Engineer: The target is the BON domain of the uncharacterized Deinococcus radiodurans protein DR_0888: FGKSTADRVKDAFKANPVLAPLGLEVQESRGTVKVTGEVARQSQIGLINAVAGGINGVKNIDVSGVTVLQ

The starting minibinder is: SAEEQLRLRQRYVESFVASIKSDGAADDPEVQKQFKEAIVEMLRNMTDPDEGRQLIEFVKELAEKYPEAAELLRELVGLLEEALAEQIAERARQ

Predicted structure:
């Protein structure tokens, strides 16, 4: 009945003005959050990690599916 | 465990700071602003004030390790100390 960890991460991304336009996909299994999509700069991957890492229930973050566009 | 999660959060903070030289993050004040807000929110989501204190000490250490980011990190320390004080005050009212 409460929001899932993935939904809470998605909501945090949508609330972030830098991340919201990117349309990142989020899936979660057993505390591992997997993010897929594209970002414009490597520092935006750091921001993904920082935002998702602050959500309770997130034990690990997998950004291997995020591509930095040239 | 709480210790593992704190170490994960510390690793993400350091990883962002280390990327500042390599990708022009210093030229993007909105990314820096959002990073600071994310780290403050990390502290607010911690249930144990000792975890918050440990995060603050870690960021102080990073300011010494990465002189090019020291101003950003010292500003972040100030924000984190305010958030911790608010968290402690809120807990005392409960």
């Amino acid at each position: 009945f409460g929001k899932s960890t993935a939904d809470r991460v998605k909501d945090a991304f949508k609330a972030n003005p830098v991340l919201a336009p990117l349309g990142l996909e989020v899936q979660e299994s057993r505390g591992t959050v997997k993010v897929t999509g594209e970002v414009a700069r490597q520092s935006q991957i750091g921001l993904i990690n920082a935002v998702a890492g602050g959500i309770n229930g997130v034990k690990n973050i997998d950004v291997s599916g995020v591509t930095v566009l040239q | 465990s709480a210790e593992e999660q704190l170490r994960l959060r510390q690793r993400y903070v350091e990883s962002f700071v280390a990327s500042i030289k390599s990708d022009g993050a210093a030229d993007d004040p909105e990314v820096q602003k959002q990073f600071k807000e994310a780290i403050v929110e990390m502290l607010r989501n911690m249930t144990d004030p000792d975890e918050g204190r440990q995060l603050i000490e870690f960021v102080k250490e990073l300011a010494e390790k990465y002189p090019e980011a020291a101003e950003l990190l010292r500003e972040l320390v100030g924000l984190l100390e305010e958030a911790l004080a608010e968290q402690i005050a809120e807990r005392a009212r409960q």

Analyst: Every structure and outcome here is predicted, and none is measured.

Engineer: Binder Gln5 hydrogen-bonds to the backbone of target Val58, and Ala25 grazes target Arg41 and Ser43. Is binding better after p.Gln5Leu + p.Ala25Glu, or not?

Analyst: Not better; it is predicted to be about unchanged. Leu5 loses the hydrogen bond, while Glu25 forms a salt bridge with target Arg41, so the effects may cancel. The starting design remains the running best.

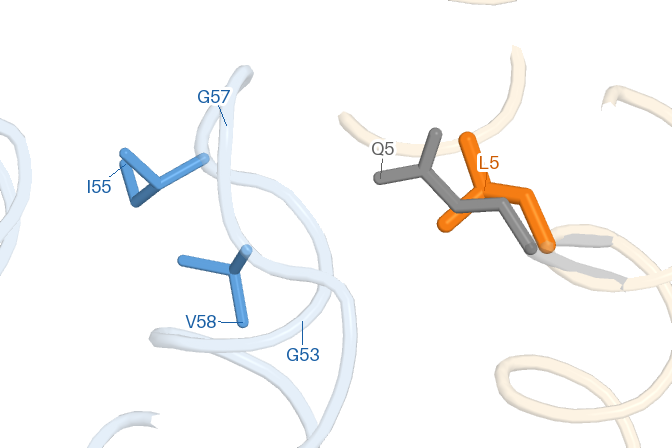
Binder p.Gln5Leu, old side chain gray and new orange, with target Gly53, Ile55, Gly57 and Val58 in blue. These views use one predicted model apiece and draw its polar contacts as dashes; only those that persist from model to model count as bonds in the text.

Engineer: Binder Tyr12 contacts target Asn49 and Ile61, and Asp23 hydrogen-bonds to target Gln42 and Ser43. How does p.Tyr12Gln + p.Asp23Tyr alter the interaction?

Analyst: The predicted interaction is greatly diminished, so neither mutation is kept. No reliable pose emerges. Losing the aspartate's hydrogen bonds may matter, but the two effects can't be separated.

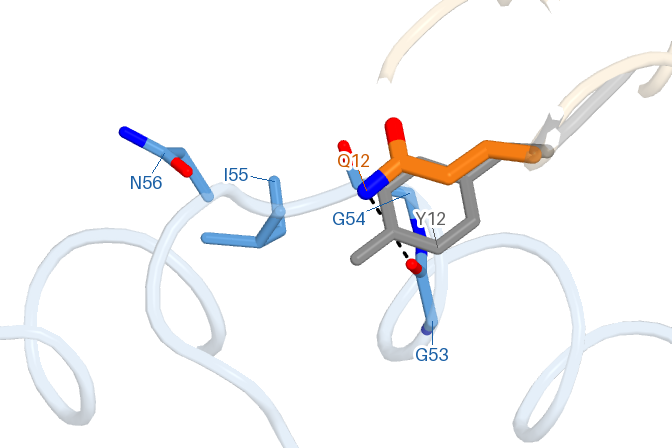
Binder p.Tyr12Gln, the old binder overlaid on the new pose, with target Gly53, Gly54, Ile55 and Asn56.

Engineer: Glu30, in the binder's second helix, rests against target Val18. What's p.Glu30Phe likely to do to binding?

Analyst: Likely diminish it, so Glu30 stays. The ring reaches target Pro17 as well as Val18, but binder Gln34 loses its hydrogen bond to target Asn16, which may outweigh the added packing.

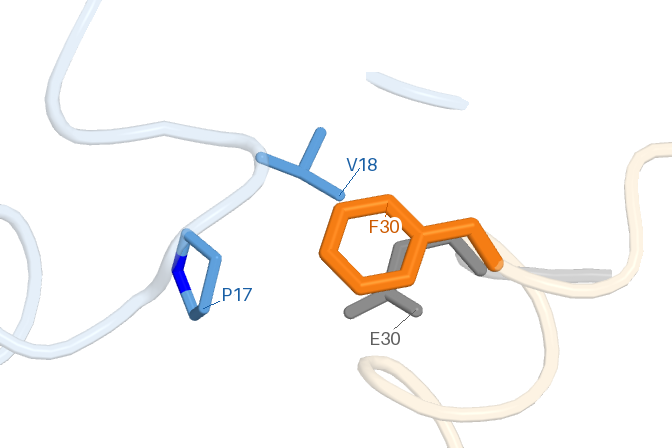
Binder p.Glu30Phe with target Pro17 and Val18.

Engineer: Binder Leu8 lies against target Lys59, and Arg9 hydrogen-bonds to target Asn56 and the Gly53 backbone. Is this a worse binder after p.Leu8Trp + p.Arg9Asn than the running best?

Analyst: Yes, it is predicted to bind worse and is dropped. Trp8 only brushes target Lys59, Asn9 holds no lasting contact, and the pose shifts. Asparagine is probably too short to replace arginine's bonds, though the bulky tryptophan may contribute.

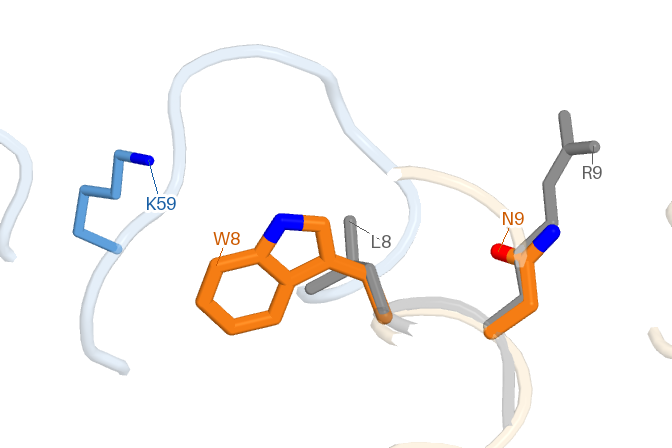
Binder p.Leu8Trp + p.Arg9Asn, the old binder overlaid on the new pose, with target Lys59.

Engineer: Binder Val31 touches target Val18, while Gln34 hydrogen-bonds to target Asn16 and meets Pro17, Val18 and Leu47. Explain what p.Val31His + p.Gln34Ile does to binding.

Analyst: It impairs predicted binding, and the running best stands. The binder's placement is too uncertain for contacts to explain why.

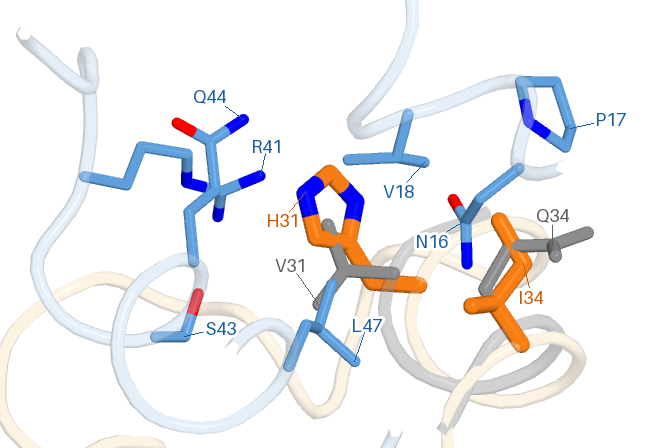
Binder p.Val31His + p.Gln34Ile with target Asn16, Pro17, Val18 and Leu47 among the surrounding residues.

Engineer: Binder Phe16 covers Ser43 and Gly46 on a target helix, and Ile39 skims target Ala50. Is binding better after p.Phe16Asp + p.Ile39Ala, or not?

Analyst: Not. It's predicted to be far worse and is discarded. There is no dependable pose. Burying a charge where the ring sits could be costly, and trimming Ile39 could loosen the binder's own packing.

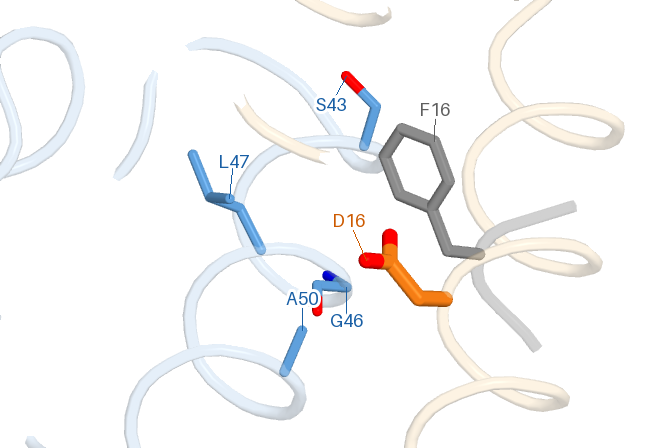
Binder p.Phe16Asp with target Ser43, Gly46, Leu47 and Ala50.

Engineer: With binder Leu8 on target Lys59, and Phe16 on target Ser43 and Gly46, how does p.Leu8Tyr + p.Phe16His alter the interaction?

Analyst: The modelled interaction is diminished, so neither carries forward. Tyr8 still meets target Lys59, and His16 hydrogen-bonds to the target backbone at Ser43 and Leu47. That patch may prefer a less polar ring despite the new bonds, but Tyr8 could also be responsible.

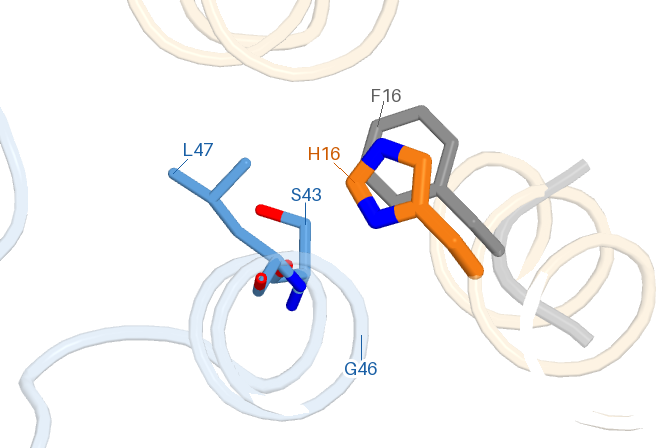
Binder p.Phe16His with target Ser43, Gly46 and Leu47.

Engineer: Binder Gln34 bonds to target Asn16 and lies against Pro17, Val18 and Leu47. What's p.Gln34Leu alone likely to do to binding?

Analyst: Likely diminish it, so Gln34 stays. Leucine keeps the nonpolar contacts but loses target Asn16. This suggests the polar amide is useful here, consistent with the earlier isoleucine design.

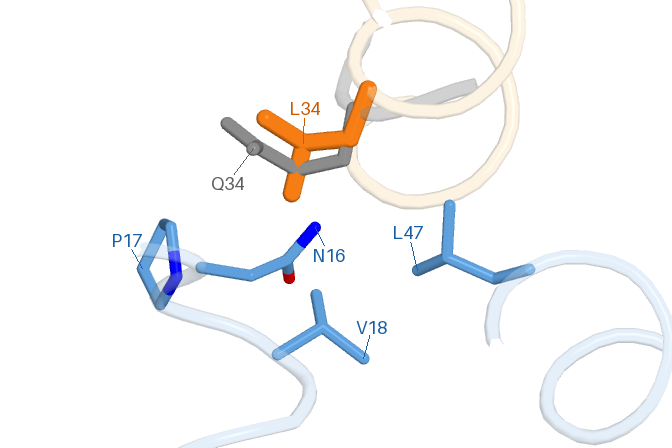
Binder p.Gln34Leu with target Asn16, Pro17, Val18 and Leu47.

Engineer: Binder Ala2 has no stable target contact, and Phe16 sits over target Ser43 and Gly46. Is the binder worse after p.Ala2Glu + p.Phe16Tyr than the running best?

Analyst: No, it is expected to bind about the same, and the running best is unchanged. Glu2 stays off the target and Tyr16 covers the same residues, so retaining a six-membered aromatic ring seems sufficient.

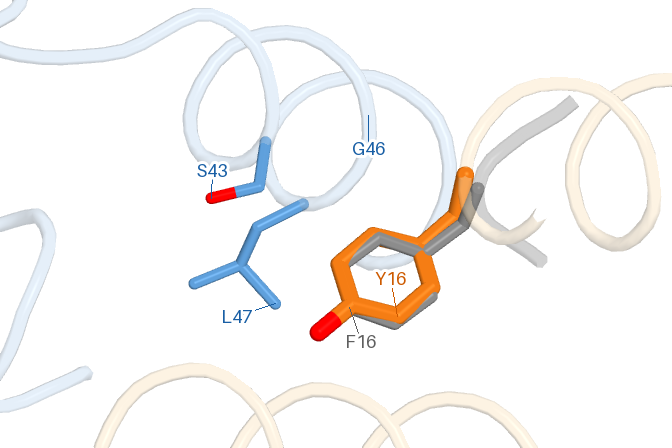
Binder p.Phe16Tyr with target Ser43, Gly46 and Leu47.

Engineer: Tyr12, in the binder's first helix, presses against target Asn49 and Ile61 and hydrogen-bonds to the latter's backbone. Explain what p.Tyr12Ala does to binding.

Analyst: It greatly enhances predicted binding, and this design becomes the running best. Ala12 retains only target Asn49, but binder Leu8 now reaches target Val58 and Ile61, and binder Ser15 hydrogen-bonds to Asn49. Removing the large ring probably lets the helix settle closer, a fit worth more than tyrosine's own contacts.

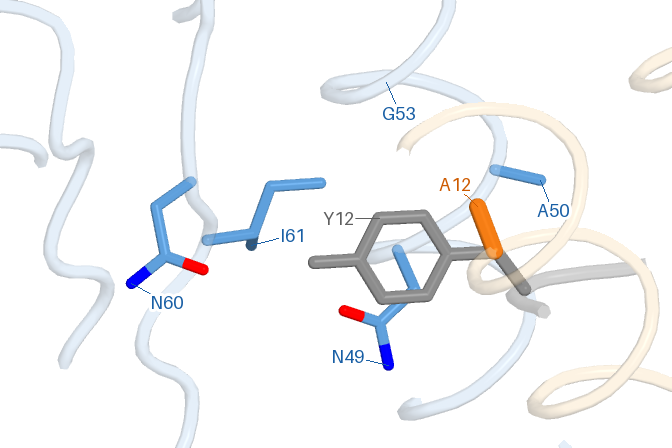
Binder p.Tyr12Ala with target Asn49, Ala50, Gly53, Asn60 and Ile61.

Engineer: Binder Ala38 now grazes target Leu47, Ala50 and Val51, and Met42 rests on target Ala50 and Gly54. Is binding better after p.Ala38Val + p.Met42Trp, or not?

Analyst: Not. It's predicted to be slightly worse and isn't kept. Val38 meets target Ala50 and Val51, and Trp42 bonds to the Ala50 backbone, but binder Arg9 and Ser15 lose hydrogen bonds. Extra bulk on the second helix may unsettle the first.

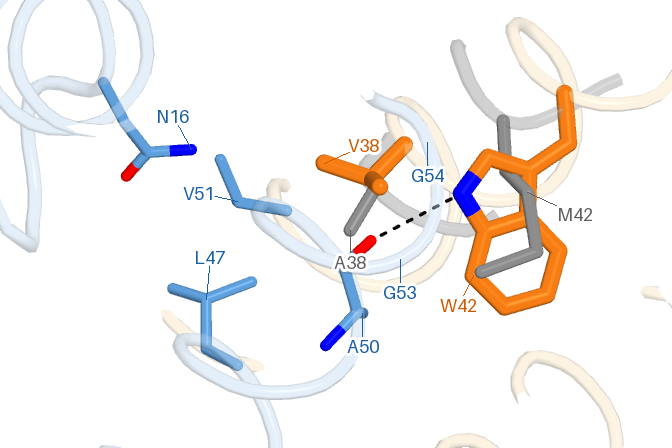
Binder p.Ala38Val + p.Met42Trp with target Asn16, Leu47, Ala50, Val51, Gly53 and Gly54.

Engineer: Binder Leu8 contacts target Val58, Lys59 and Ile61, and Phe16 now covers target Gly46, Leu47 and Ala50. How does p.Leu8Met + p.Phe16Thr alter the interaction?

Analyst: The computed interaction is diminished, so both are dropped. Met8 keeps leucine's partners and adds target Gly53, while Thr16 bonds to the target's Gly46 backbone but loses Leu47. The missing ring is a plausible cause, though it isn't isolated.

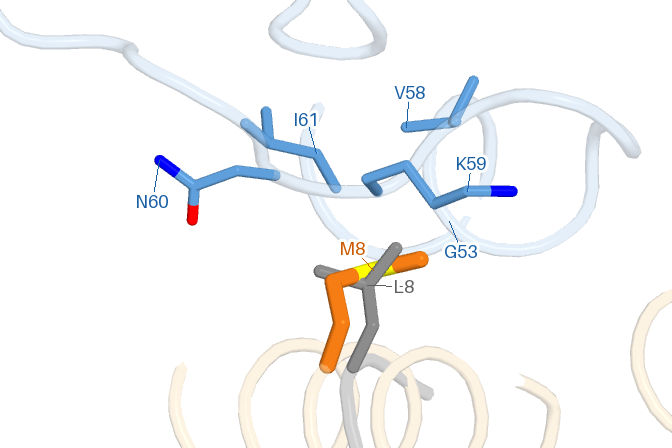
Binder p.Leu8Met with target Gly53, Val58, Lys59, Asn60 and Ile61.

Engineer: Binder Arg7 has no lasting target contact, and Ala12 touches target Asn49. What's p.Arg7Ala + p.Ala12Pro likely to do to binding?

Analyst: Likely diminish it, leaving the running best in place. Ala7 stays off the target and Pro12 adds target Ala50, but binder Arg9 and Ser15 lose hydrogen bonds. Proline lacks a backbone amide hydrogen and may distort the helix.

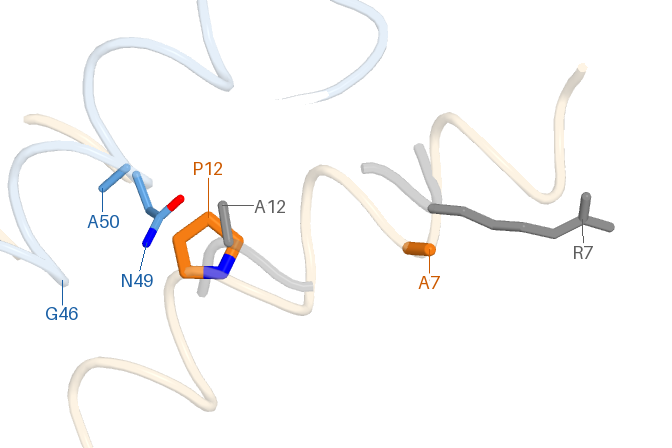
Binder p.Arg7Ala + p.Ala12Pro with target Gly46, Asn49 and Ala50.

Engineer: Binder Lys21 doesn't consistently reach the target, and Ser22 just brushes target Gln42. Is the binder worse after p.Lys21Ile + p.Ser22Ala than the running best?

Analyst: No, it is predicted to bind better and becomes the running best. Neither new residue holds a target contact, and binder Ser15 loses its bond to target Asn49, so contacts don't explain the gain. Alanine might stabilize the helix.

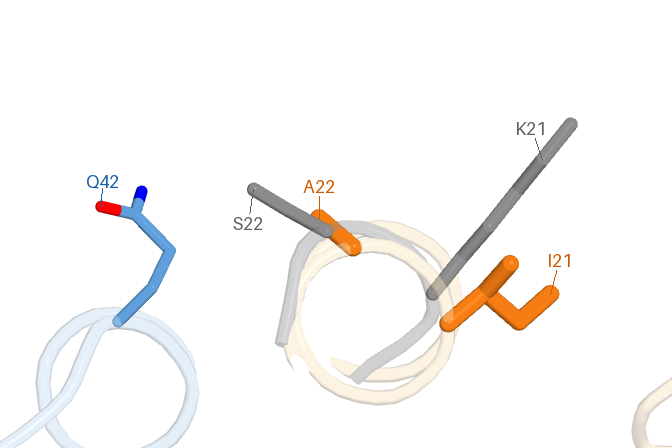
Binder p.Lys21Ile + p.Ser22Ala with target Gln42.

Engineer: Binder Ala12 touches target Asn49, while Asp23 salt-bridges target Arg41 and hydrogen-bonds to Gln42 and Ser43. Explain what p.Ala12Tyr + p.Asp23Leu does to binding.

Analyst: It severely impairs predicted binding and is discarded. Leu23 still touches target Gln42 and Ser43 but loses the polar bonds. Tyr12 regains target Ile61 as binder Leu8 loses it. Both mutations probably hurt, one removing an anchor and the other restoring bulk.

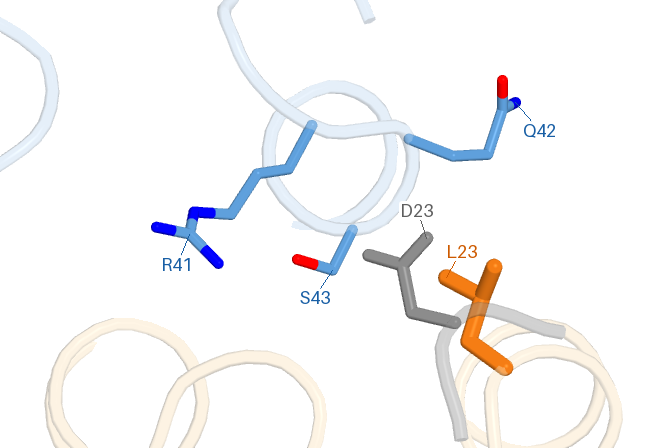
Binder p.Asp23Leu with target Arg41, Gln42 and Ser43.

Engineer: Binder Ala12 sits against target Asn49, and Gln54, in the binder's third helix, has no regular target partner. Is binding better after p.Ala12Pro + p.Gln54Lys, or not?

Analyst: Not. It's predicted to be far worse, so neither is kept. Pro12 retains target Asn49 and Lys54 stays clear, but binder Leu8 loses target Val58 and Ile61, and Arg9 loses target Gly53. Helix distortion by proline is again plausible.

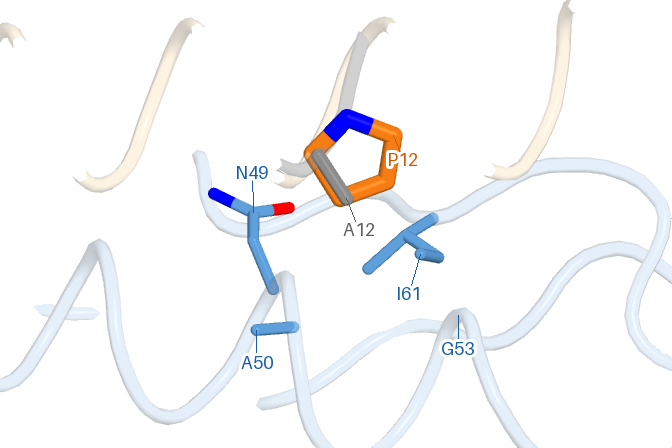
Binder p.Ala12Pro with target Asn49, Ala50, Gly53 and Ile61.

Engineer: Binder Ser15 now lacks a stable target contact, as does Ala69 in a binder loop. How does p.Ser15Gln + p.Ala69Met alter the interaction?

Analyst: The predicted interaction is slightly enhanced, and both carry forward. Gln15 only grazes target Asn49 and Met69 stays off the interface, so contacts offer little explanation.

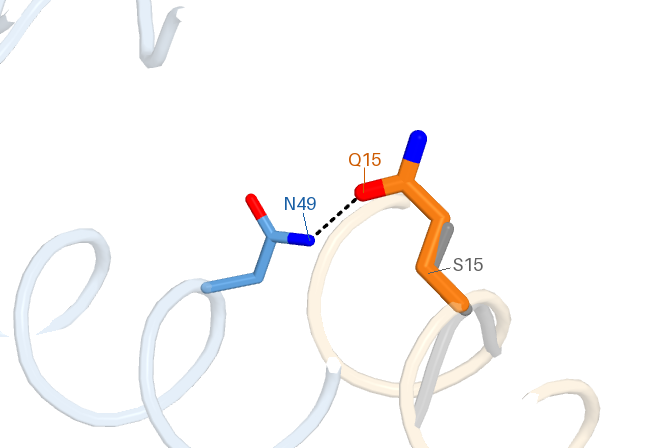
Binder p.Ser15Gln with target Asn49.

Engineer: Which design is best overall?

Analyst: The one carrying p.Tyr12Ala + p.Ser15Gln + p.Lys21Ile + p.Ser22Ala + p.Ala69Met, which has a confidently modelled interface and is predicted to bind far better than the start: SAEEQLRLRQRAVEQFVASIIADGAADDPEVQKQFKEAIVEMLRNMTDPDEGRQLIEFVKELAEKYPEMAELLRELVGLLEEALAEQIAERARQ

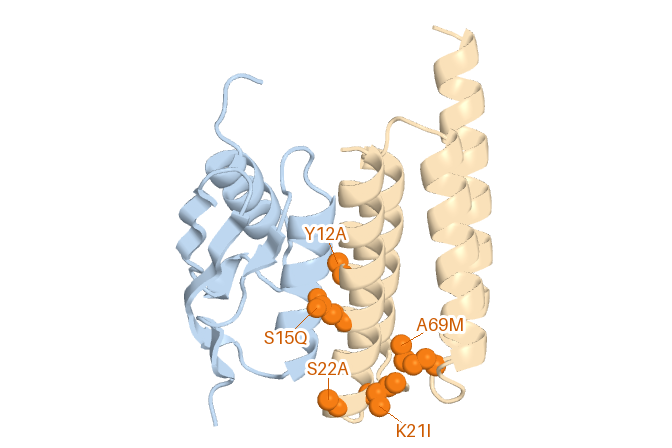
The whole final complex, target pale blue and binder pale orange, with side chains that differ from the start as orange spheres.

Engineer: What does this target want from a binder?

Analyst: The predictions favor a closely fitting first helix, with a small alanine at binder position 12 facing target Asn49. Around it, they favor leucine at 8 against target Val58, Lys59 and Ile61, a long hydrogen-bonding arginine at 9 for target Gly53 and Asn56, and a largely nonpolar aromatic ring at 16 over target Gly46, Leu47 and Ala50.

Acidic binder residues Asp23 and Asp28 pair with target Arg41, and Asp23 also bonds to target Gln42 and Ser43. On the binder's second helix, Gln34 meets target Val18, flexible Met42 covers target Ala50 and Gly54, and Asn45 bonds to target Gly54 and Asn56.

The predictions disfavor tyrosine at binder position 12, phenylalanine at 30 and leucine at 34. Paired mutations argue, less directly, against proline at 12, a short side chain at 9, aspartate, histidine or threonine at 16, and losing the carboxylate at 23. Added contacts alone don't ensure better predicted binding, and the largest gain comes from making a side chain smaller.